Student: Which surface of the target does this antibody Fv cover?

Tutor: It covers a polar, helical patch of Mini-ribonuclease 3 from Bacillota, along with the acidic tail at the end of the sequence. The structures and binding outcomes we discuss are computed predictions, not experimental measurements.

Student: Here is the target: MMDYRQINPLLLAYVGDAVFDLYVRAKLVKTMQLPVQELHKKATHYVRAAGQDAALQRLQSQLTETEAEIVRRGRNTKSRVPKNTGPAAYRRATGFEALLGWLYLTGQKARLEELLAQLAIGEEDEK

And the starting design: VH: QVQLVQSGAEVKKPGASVKVSCKASGWTRNGRLIHWVRQAPGQGLEWMGYINPYAGAKKYNEKFRGKATMTSDTSASTAYMELSSLRSDDTAVYYCARRSTKTNGFGYWGQGTTVTVSS VL: DIVMTQSPSTLSASVGDRVTITCKASQDVNNQLAWYQQKPGKAPKLLISDATSKASGVPSRFSGSGSGTEFTLTISSLQPDDFATYFCQQYGANTWTFGQGTKLEIK

This is the structural model for those sequences.
Amino acid sequence: MMDYRQINPLLLAYVGDAVFDLYVRAKLVKTMQLPVQELHKKATHYVRAAGQDAALQRLQSQLTETEAEIVRRGRNTKSRVPKNTGPAAYRRATGFEALLGWLYLTGQKARLEELLAQLAIGEEDEK
Amino acid sequence: QVQLVQSGAEVKKPGASVKVSCKASGWTRNGRLIHWVRQAPGQGLEWMGYINPYAGAKKYNEKFRGKATMTSDTSASTAYMELSSLRSDDTAVYYCARRSTKTNGFGYWGQGTTVTVSS
Amino acid sequence: DIVMTQSPSTLSASVGDRVTITCKASQDVNNQLAWYQQKPGKAPKLLISDATSKASGVPSRFSGSGSGTEFTLTISSLQPDDFATYFCQQYGANTWTFGQGTKLEIK
Repeated sequence: MMDYRQINPLLLAYVGDAVFDLYVRAKLVKTMQLPVQELHKKATHYVRAAGQDAALQRLQSQLTETEAEIVRRGRNTKSRVPKNTGPAAYRRATGFEALLGWLYLTGQKARLEELLAQLAIGEEDEK
Repeated sequence: QVQLVQSGAEVKKPGASVKVSCKASGWTRNGRLIHWVRQAPGQGLEWMGYINPYAGAKKYNEKFRGKATMTSDTSASTAYMELSSLRSDDTAVYYCARRSTKTNGFGYWGQGTTVTVSS
Repeated sequence: DIVMTQSPSTLSASVGDRVTITCKASQDVNNQLAWYQQKPGKAPKLLISDATSKASGVPSRFSGSGSGTEFTLTISSLQPDDFATYFCQQYGANTWTFGQGTKLEIK
């Protein structure tokens, strides 16, 4: 298995960004019968840095030590922070993406799906 | 409608074991964790841990490691918690709970299962 | 473990009063805090999630505030149905913990 310490966390996040975007879009299409424009609005809320930060907060207590370390390395990597994003939220989002990228690149498909399913993308609470 | 329905009250002697069930009706998603929370008589709430009933992943509060064993049966949409080597201080109400979909608090609770350990 | 300390432990108040209950965390939990109401013989009921988000069906008189280490539950005009025990809970760390509870009694 690939050693996460031998890969630049930003490259892991680069892959993870695409992995999460695909998952969110696919999940929204499967769970909602809405026009593409409305699905895009909903997807944006999940995939932007604040949405990714919220996702990480929901998952953090169930990460293995290795997974948590990958998140920490991604969070601690120097990168330019977009003007419309708080620096801390952006760094936590980068950590989240680095984790997803690593799980994807190492073929841990079942673990990736287990974590992503807990985000309940496109689902609502009972009234 | 998501409902968490727990098994009925149990009275046990010290040294015995008990298995509490939590059936999730309306539960259609395979990513939901079931958490267990206990409340001793006249006392506050203690988080015991969680199980992912589909993937089998578990996490125990270290206080309850060795006392509690969490399992599940996906065909019955049921999570279980077994308490072993019961003592009188295991007397409590045991709840199962699930987090809300949009936020992280426990939005869904079972009705509770009273376990009484007496000689 | 993060220790959650509620104050006061017991609060006596009259219908119509404004009451506040505080919860202090021994470490920063960001906004990862919930408030619950519990009546005797019943399961806890979620009032507030993520420090400030009111759960479905919770009356407007309930509100939550705070972040980091200090949090407050406010009931703006106490009603007879509000006499219960209230708990805070953090989920910002690996092990989740509850406050010891605040019993709200009728004066």

Tutor: HC and LC mark the binder's heavy and light chains. Numbering is sequential along each chain rather than following an antibody scheme.

Student: What happens with HC R32P, Y50E and Y108E together?

Tutor: This variant is predicted to bind far worse. Originally, HC Arg32 in CDR-H1 forms a salt bridge with target Glu123, HC Tyr50 in CDR-H2 rests against target Gln62, and HC Tyr108 in CDR-H3 hydrogen-bonds to the tail. The variant cannot be placed reliably, and no single edit can be blamed.

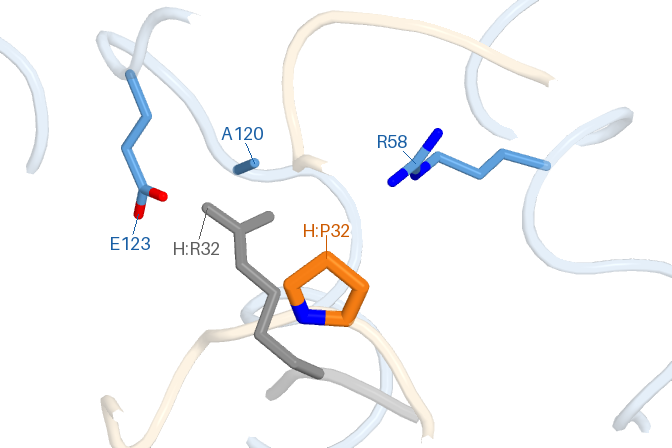
HC R32P is overlaid on the earlier pose near target Arg58 and Glu123, with the old side chain gray, the new one orange and target residues blue. The close-ups each come from a single predicted structure, whose polar contacts are dashed; only those that persist from model to model count as bonds in the text.

Student: What about HC N104L?

Tutor: It is a far poorer predicted binder. HC Asn104, in CDR-H3, lies against target Arg58 and hydrogen-bonds to it. Leucine is similar in size but lacks the polar amide, a plausible cause, though its own contacts are uncertain.

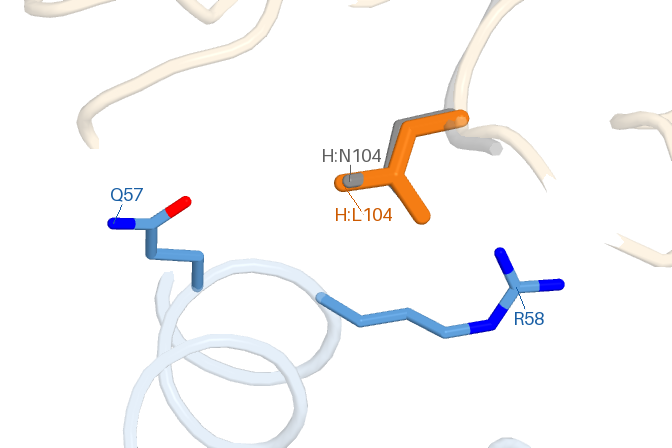
HC N104L is overlaid on the earlier pose beside target Gln57 and Arg58.

Student: And HC K59S, T101R and K102R?

Tutor: They are predicted to impair binding severely. Beforehand, HC Lys59 in CDR-H2 hydrogen-bonds to the backbone of target Ser61, while HC Thr101 and Lys102 in CDR-H3 bond to target Asp125. No dependable arrangement emerges afterwards, so the cause is unclear, but placing arginines near an acidic tail guarantees nothing.

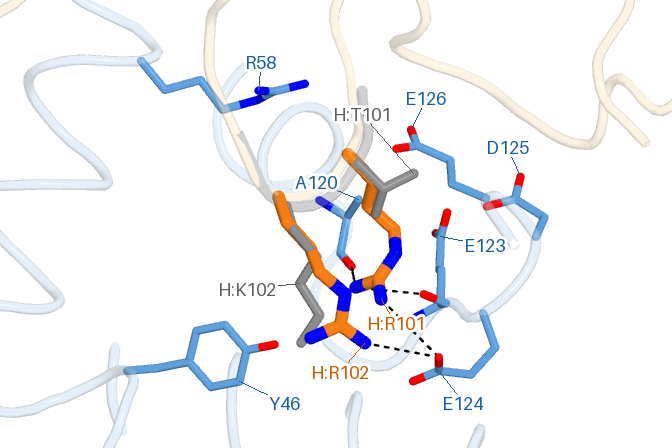
HC T101R and K102R appear with target Glu123, Glu124, Asp125 and Glu126.

Student: How does HC R32K fare?

Tutor: It is predicted to bind better and becomes the running best. Lysine keeps the salt bridge to target Glu123 without arginine's close approach to target Arg58, which probably eases repulsion between positive charges. HC Val2 also gains contact with target Glu126.

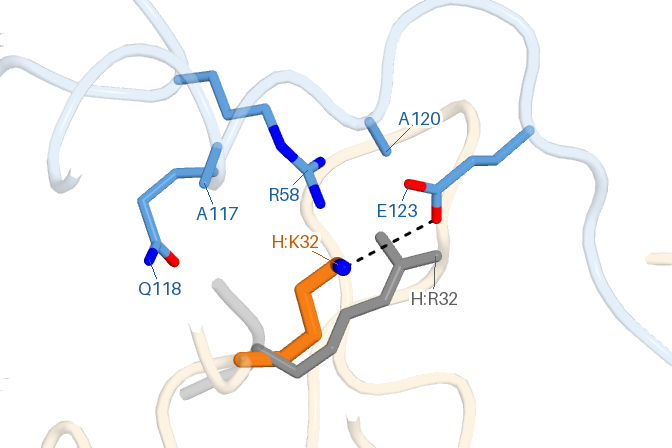
HC R32K is shown with target Arg58 and Glu123.

Student: With that carried forward, what does HC Y108N do?

Tutor: It is predicted to impair binding greatly. The tyrosine hydrogen-bonds to target Asp125 and the backbone of Glu126, whereas asparagine only grazes Glu126, probably for lack of reach. HC Gln1 and Thr101 also lose tail contacts, and gains elsewhere apparently fail to compensate.

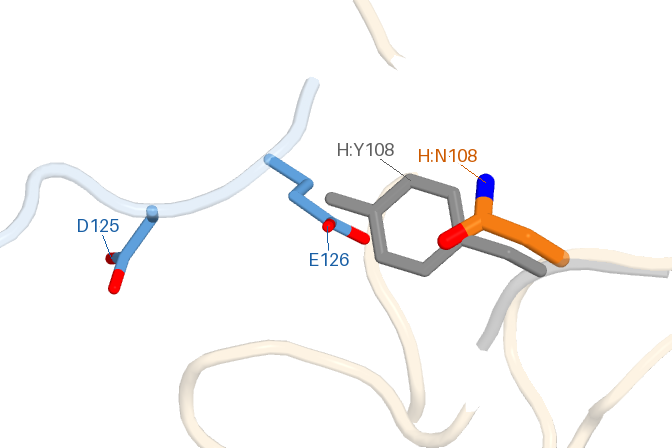
HC Y108N is shown with target Asp125 and Glu126.

Student: What about HC N104T?

Tutor: This variant is predicted to bind far worse, and its position on the target is unresolved. Threonine is polar, but shorter and branched near the backbone, so polarity alone seems insufficient to replace asparagine's hydrogen bond to target Arg58.

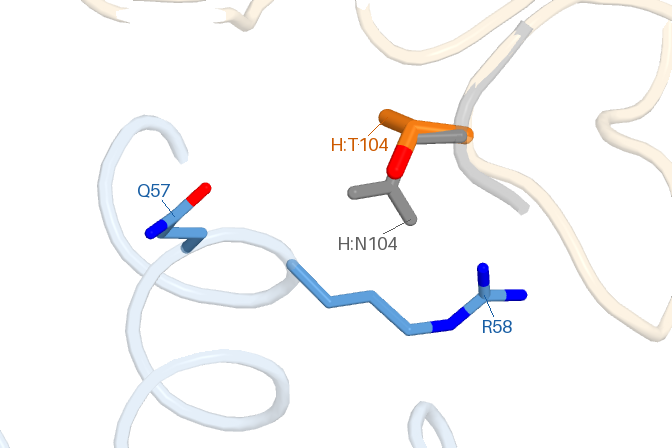
HC N104T is overlaid on the earlier pose near target Gln57 and Arg58.

Student: And HC S100F?

Tutor: Predicted binding is about the same, so serine stays. This CDR-H3 position keeps its backbone bond to target Arg58, and the new ring leans on target Glu126. HC Arg98 gains a salt bridge to that glutamate while HC Lys32 loses its bridge to target Glu123, so the changes may cancel.

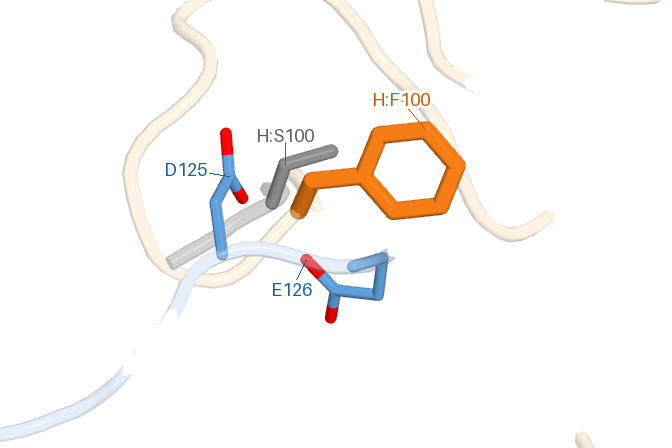
HC S100F appears beside target Asp125 and Glu126.

Student: What comes of HC A55G and N104Y with LC Y91N?

Tutor: The result is a much poorer predicted binder. In the running best, HC Ala55 in CDR-H2 touches target Glu114, HC Asn104 bonds to target Arg58, and LC Tyr91 in CDR-L3 brushes target Ser61. The new contacts cannot be trusted. Earlier variants make the loss of HC Asn104 a suspect, but this one does not isolate it.

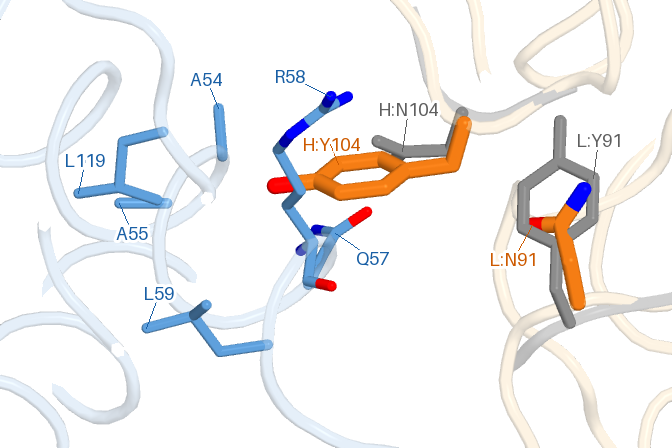
HC N104Y and LC Y91N are overlaid on the earlier pose near target Gln57, Arg58 and Leu59.

Student: How about HC R99P?

Tutor: It is predicted to bind worse. Despite their like charges, this CDR-H3 arginine lies against target Arg58 and bonds to its backbone. Proline makes no lasting contact and may reshape the loop. Although some contacts form elsewhere, HC Lys32 loses its salt bridge and ends up near target Arg58.

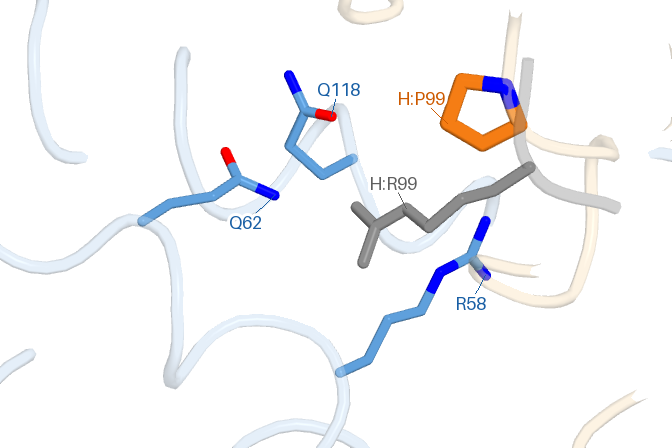
HC R99P is shown with target Arg58, Gln62 and Gln118.

Student: What does HC A57T do?

Tutor: This edit is predicted to improve binding and joins HC R32K in the running best. Alanine at this CDR-H2 position hardly reaches target Glu114. Threonine fits against it and adds a hydrogen bond, as a hydroxyl readily does with a carboxylate. That apparently outweighs the lost packing between LC Gln32 and target Gln57.

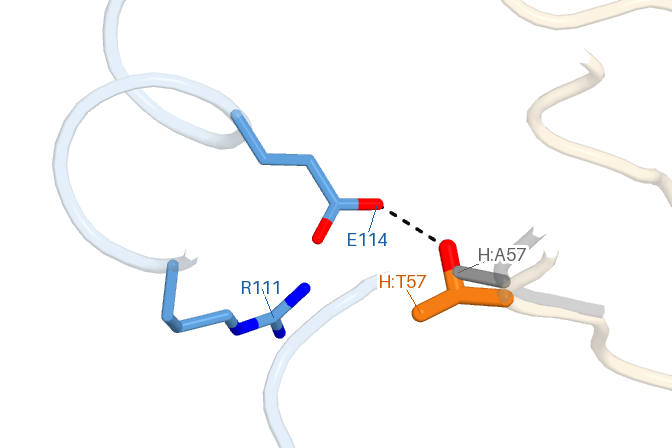
HC A57T appears with target Arg111 and Glu114.

Student: And LC N31R?

Tutor: Predicted binding is essentially unchanged, and the edit is not kept. The CDR-L1 asparagine only skims target Gln57, and arginine finds no stable partner. LC Gln32 gains a bond to the backbone of target Gln57, without evident benefit.

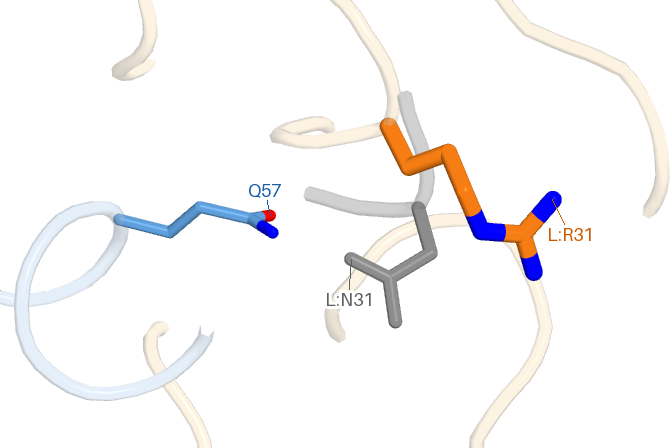
LC N31R is shown beside target Gln57.

Student: What about LC G92R?

Tutor: It is predicted to bind about as well, so the running best stands. The CDR-L3 glycine's backbone bond to target Gln60 gives way to glancing contact with Gln60 and Ser61. A new bond from LC Gln32 to the backbone of target Gln57 may offset that loss.

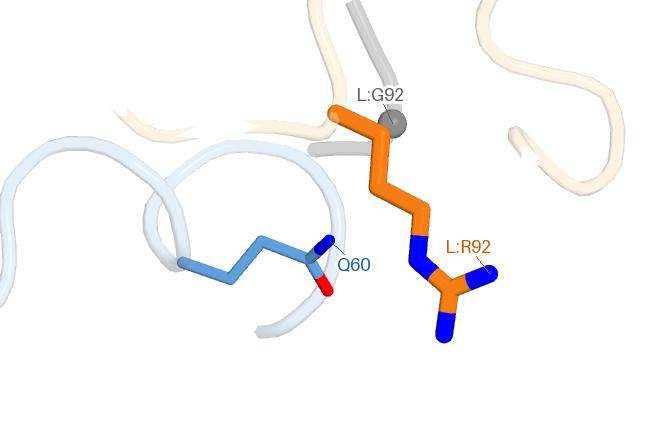
LC G92R is shown beside target Gln60.

Student: How does HC N52K fare?

Tutor: It is a far poorer predicted binder. HC Asn52, in CDR-H2, hydrogen-bonds to target Glu114. Lysine might seem a natural partner for glutamate, yet the variant has no convincing placement. Its length, or the charge of nearby target Arg111, could be responsible.

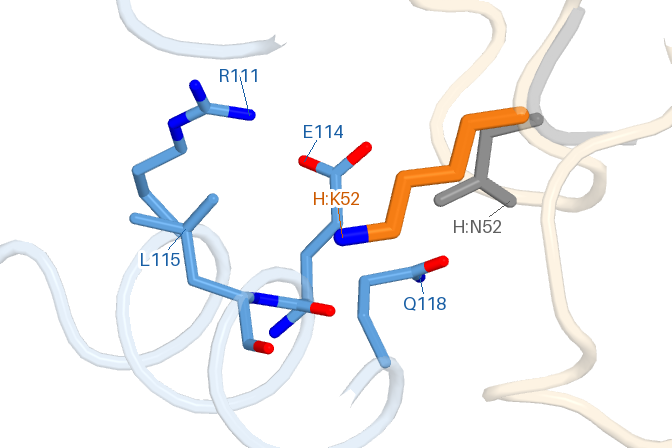
HC N52K is overlaid on the earlier pose near target Arg111, Glu114 and Gln118.

Student: What happens with HC R99H and S100Y plus LC S56P?

Tutor: Together they are predicted to improve binding, and all enter the running best. HC His99 gives up arginine's bond to target Arg58, but also the close pairing of like charges. HC Tyr100 trades serine's backbone bond to target Arg58 for packing against Glu126. In CDR-L2, LC Pro56 settles against target Glu126 and Lys127, where serine scarcely met Lys127.

HC Arg98 and Thr101 also gain bonds to target Glu126, though some other tail packing is lost. A better fit around that glutamate may explain the gain, but no edit earns the credit alone.

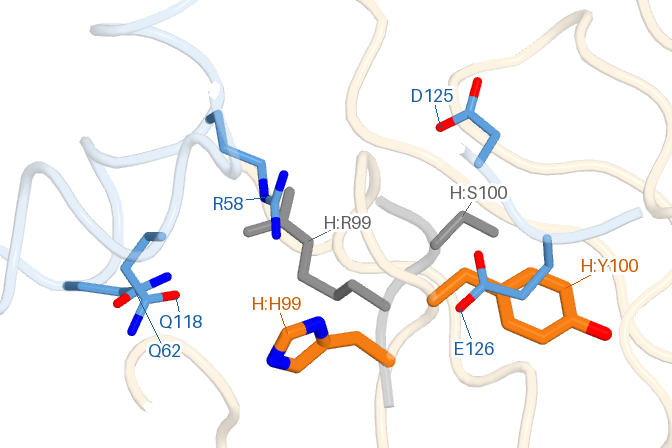
HC R99H and S100Y appear with target Arg58, Gln118 and Glu126.

Student: And HC N104Y by itself?

Tutor: It is predicted to bind far worse. Here the asparagine hydrogen-bonds to both the backbone and side chain of target Arg58. Tyrosine yields no reliable complex, and like leucine and threonine, it probably cannot reproduce the amide's bonding geometry.

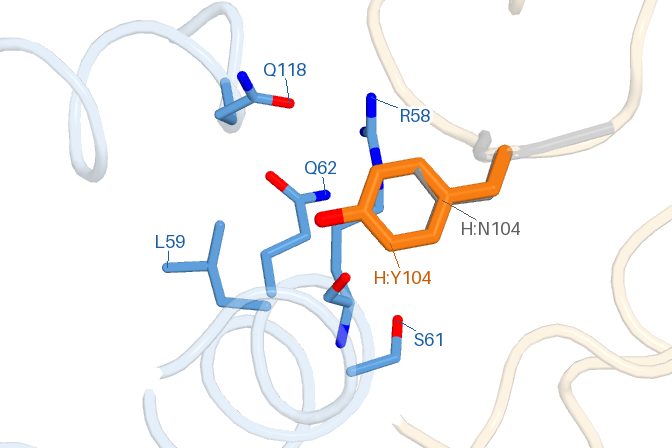
HC N104Y is overlaid on the earlier pose near target Arg58, Ser61 and Gln62.

Student: Which design is best overall?

Tutor: The one carrying HC R32K, A57T, R99H and S100Y with LC S56P. It is a far better predicted binder than the start, and its interface is modelled with confidence.

Its sequence is: VH: QVQLVQSGAEVKKPGASVKVSCKASGWTRNGKLIHWVRQAPGQGLEWMGYINPYAGTKKYNEKFRGKATMTSDTSASTAYMELSSLRSDDTAVYYCARHYTKTNGFGYWGQGTTVTVSS VL: DIVMTQSPSTLSASVGDRVTITCKASQDVNNQLAWYQQKPGKAPKLLISDATSKAPGVPSRFSGSGSGTEFTLTISSLQPDDFATYFCQQYGANTWTFGQGTKLEIK

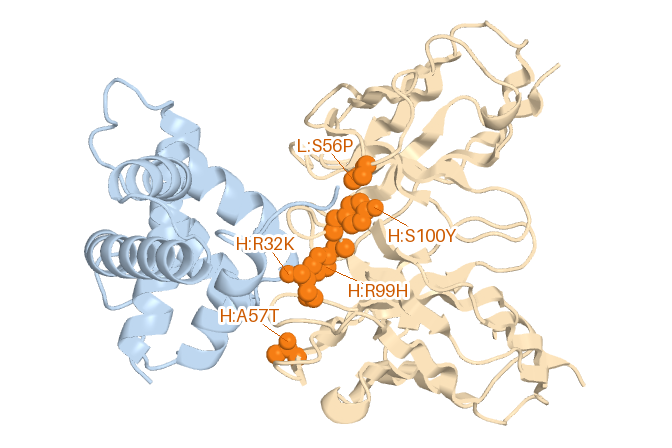
The whole final complex shows the target in pale blue and the binder in pale orange, with side chains that differ from the start as orange spheres.

Student: So what does this target want from a binder?

Tutor: On the helices, the predictions favor compact hydrogen-bonding side chains: HC Asn104 for target Arg58, and HC Asn52 and Thr57 for target Glu114. Along the tail, they favor well-placed positive charges, with HC Arg29 and Lys32 meeting target Glu123 and HC Arg98 meeting target Glu126. The rings of HC Tyr108, HC Tyr100 and LC Pro56 also rest against that glutamate, though the latter two are supported only as part of a combination.

The predictions argue against replacing HC Asn104, shortening HC Tyr108, or putting lysine at HC position 52 or proline at HC position 99. Arginine at LC position 31 or 92 offers no predicted gain. Positive charge seems most useful where it reaches an acidic partner while staying clear of target Arg58.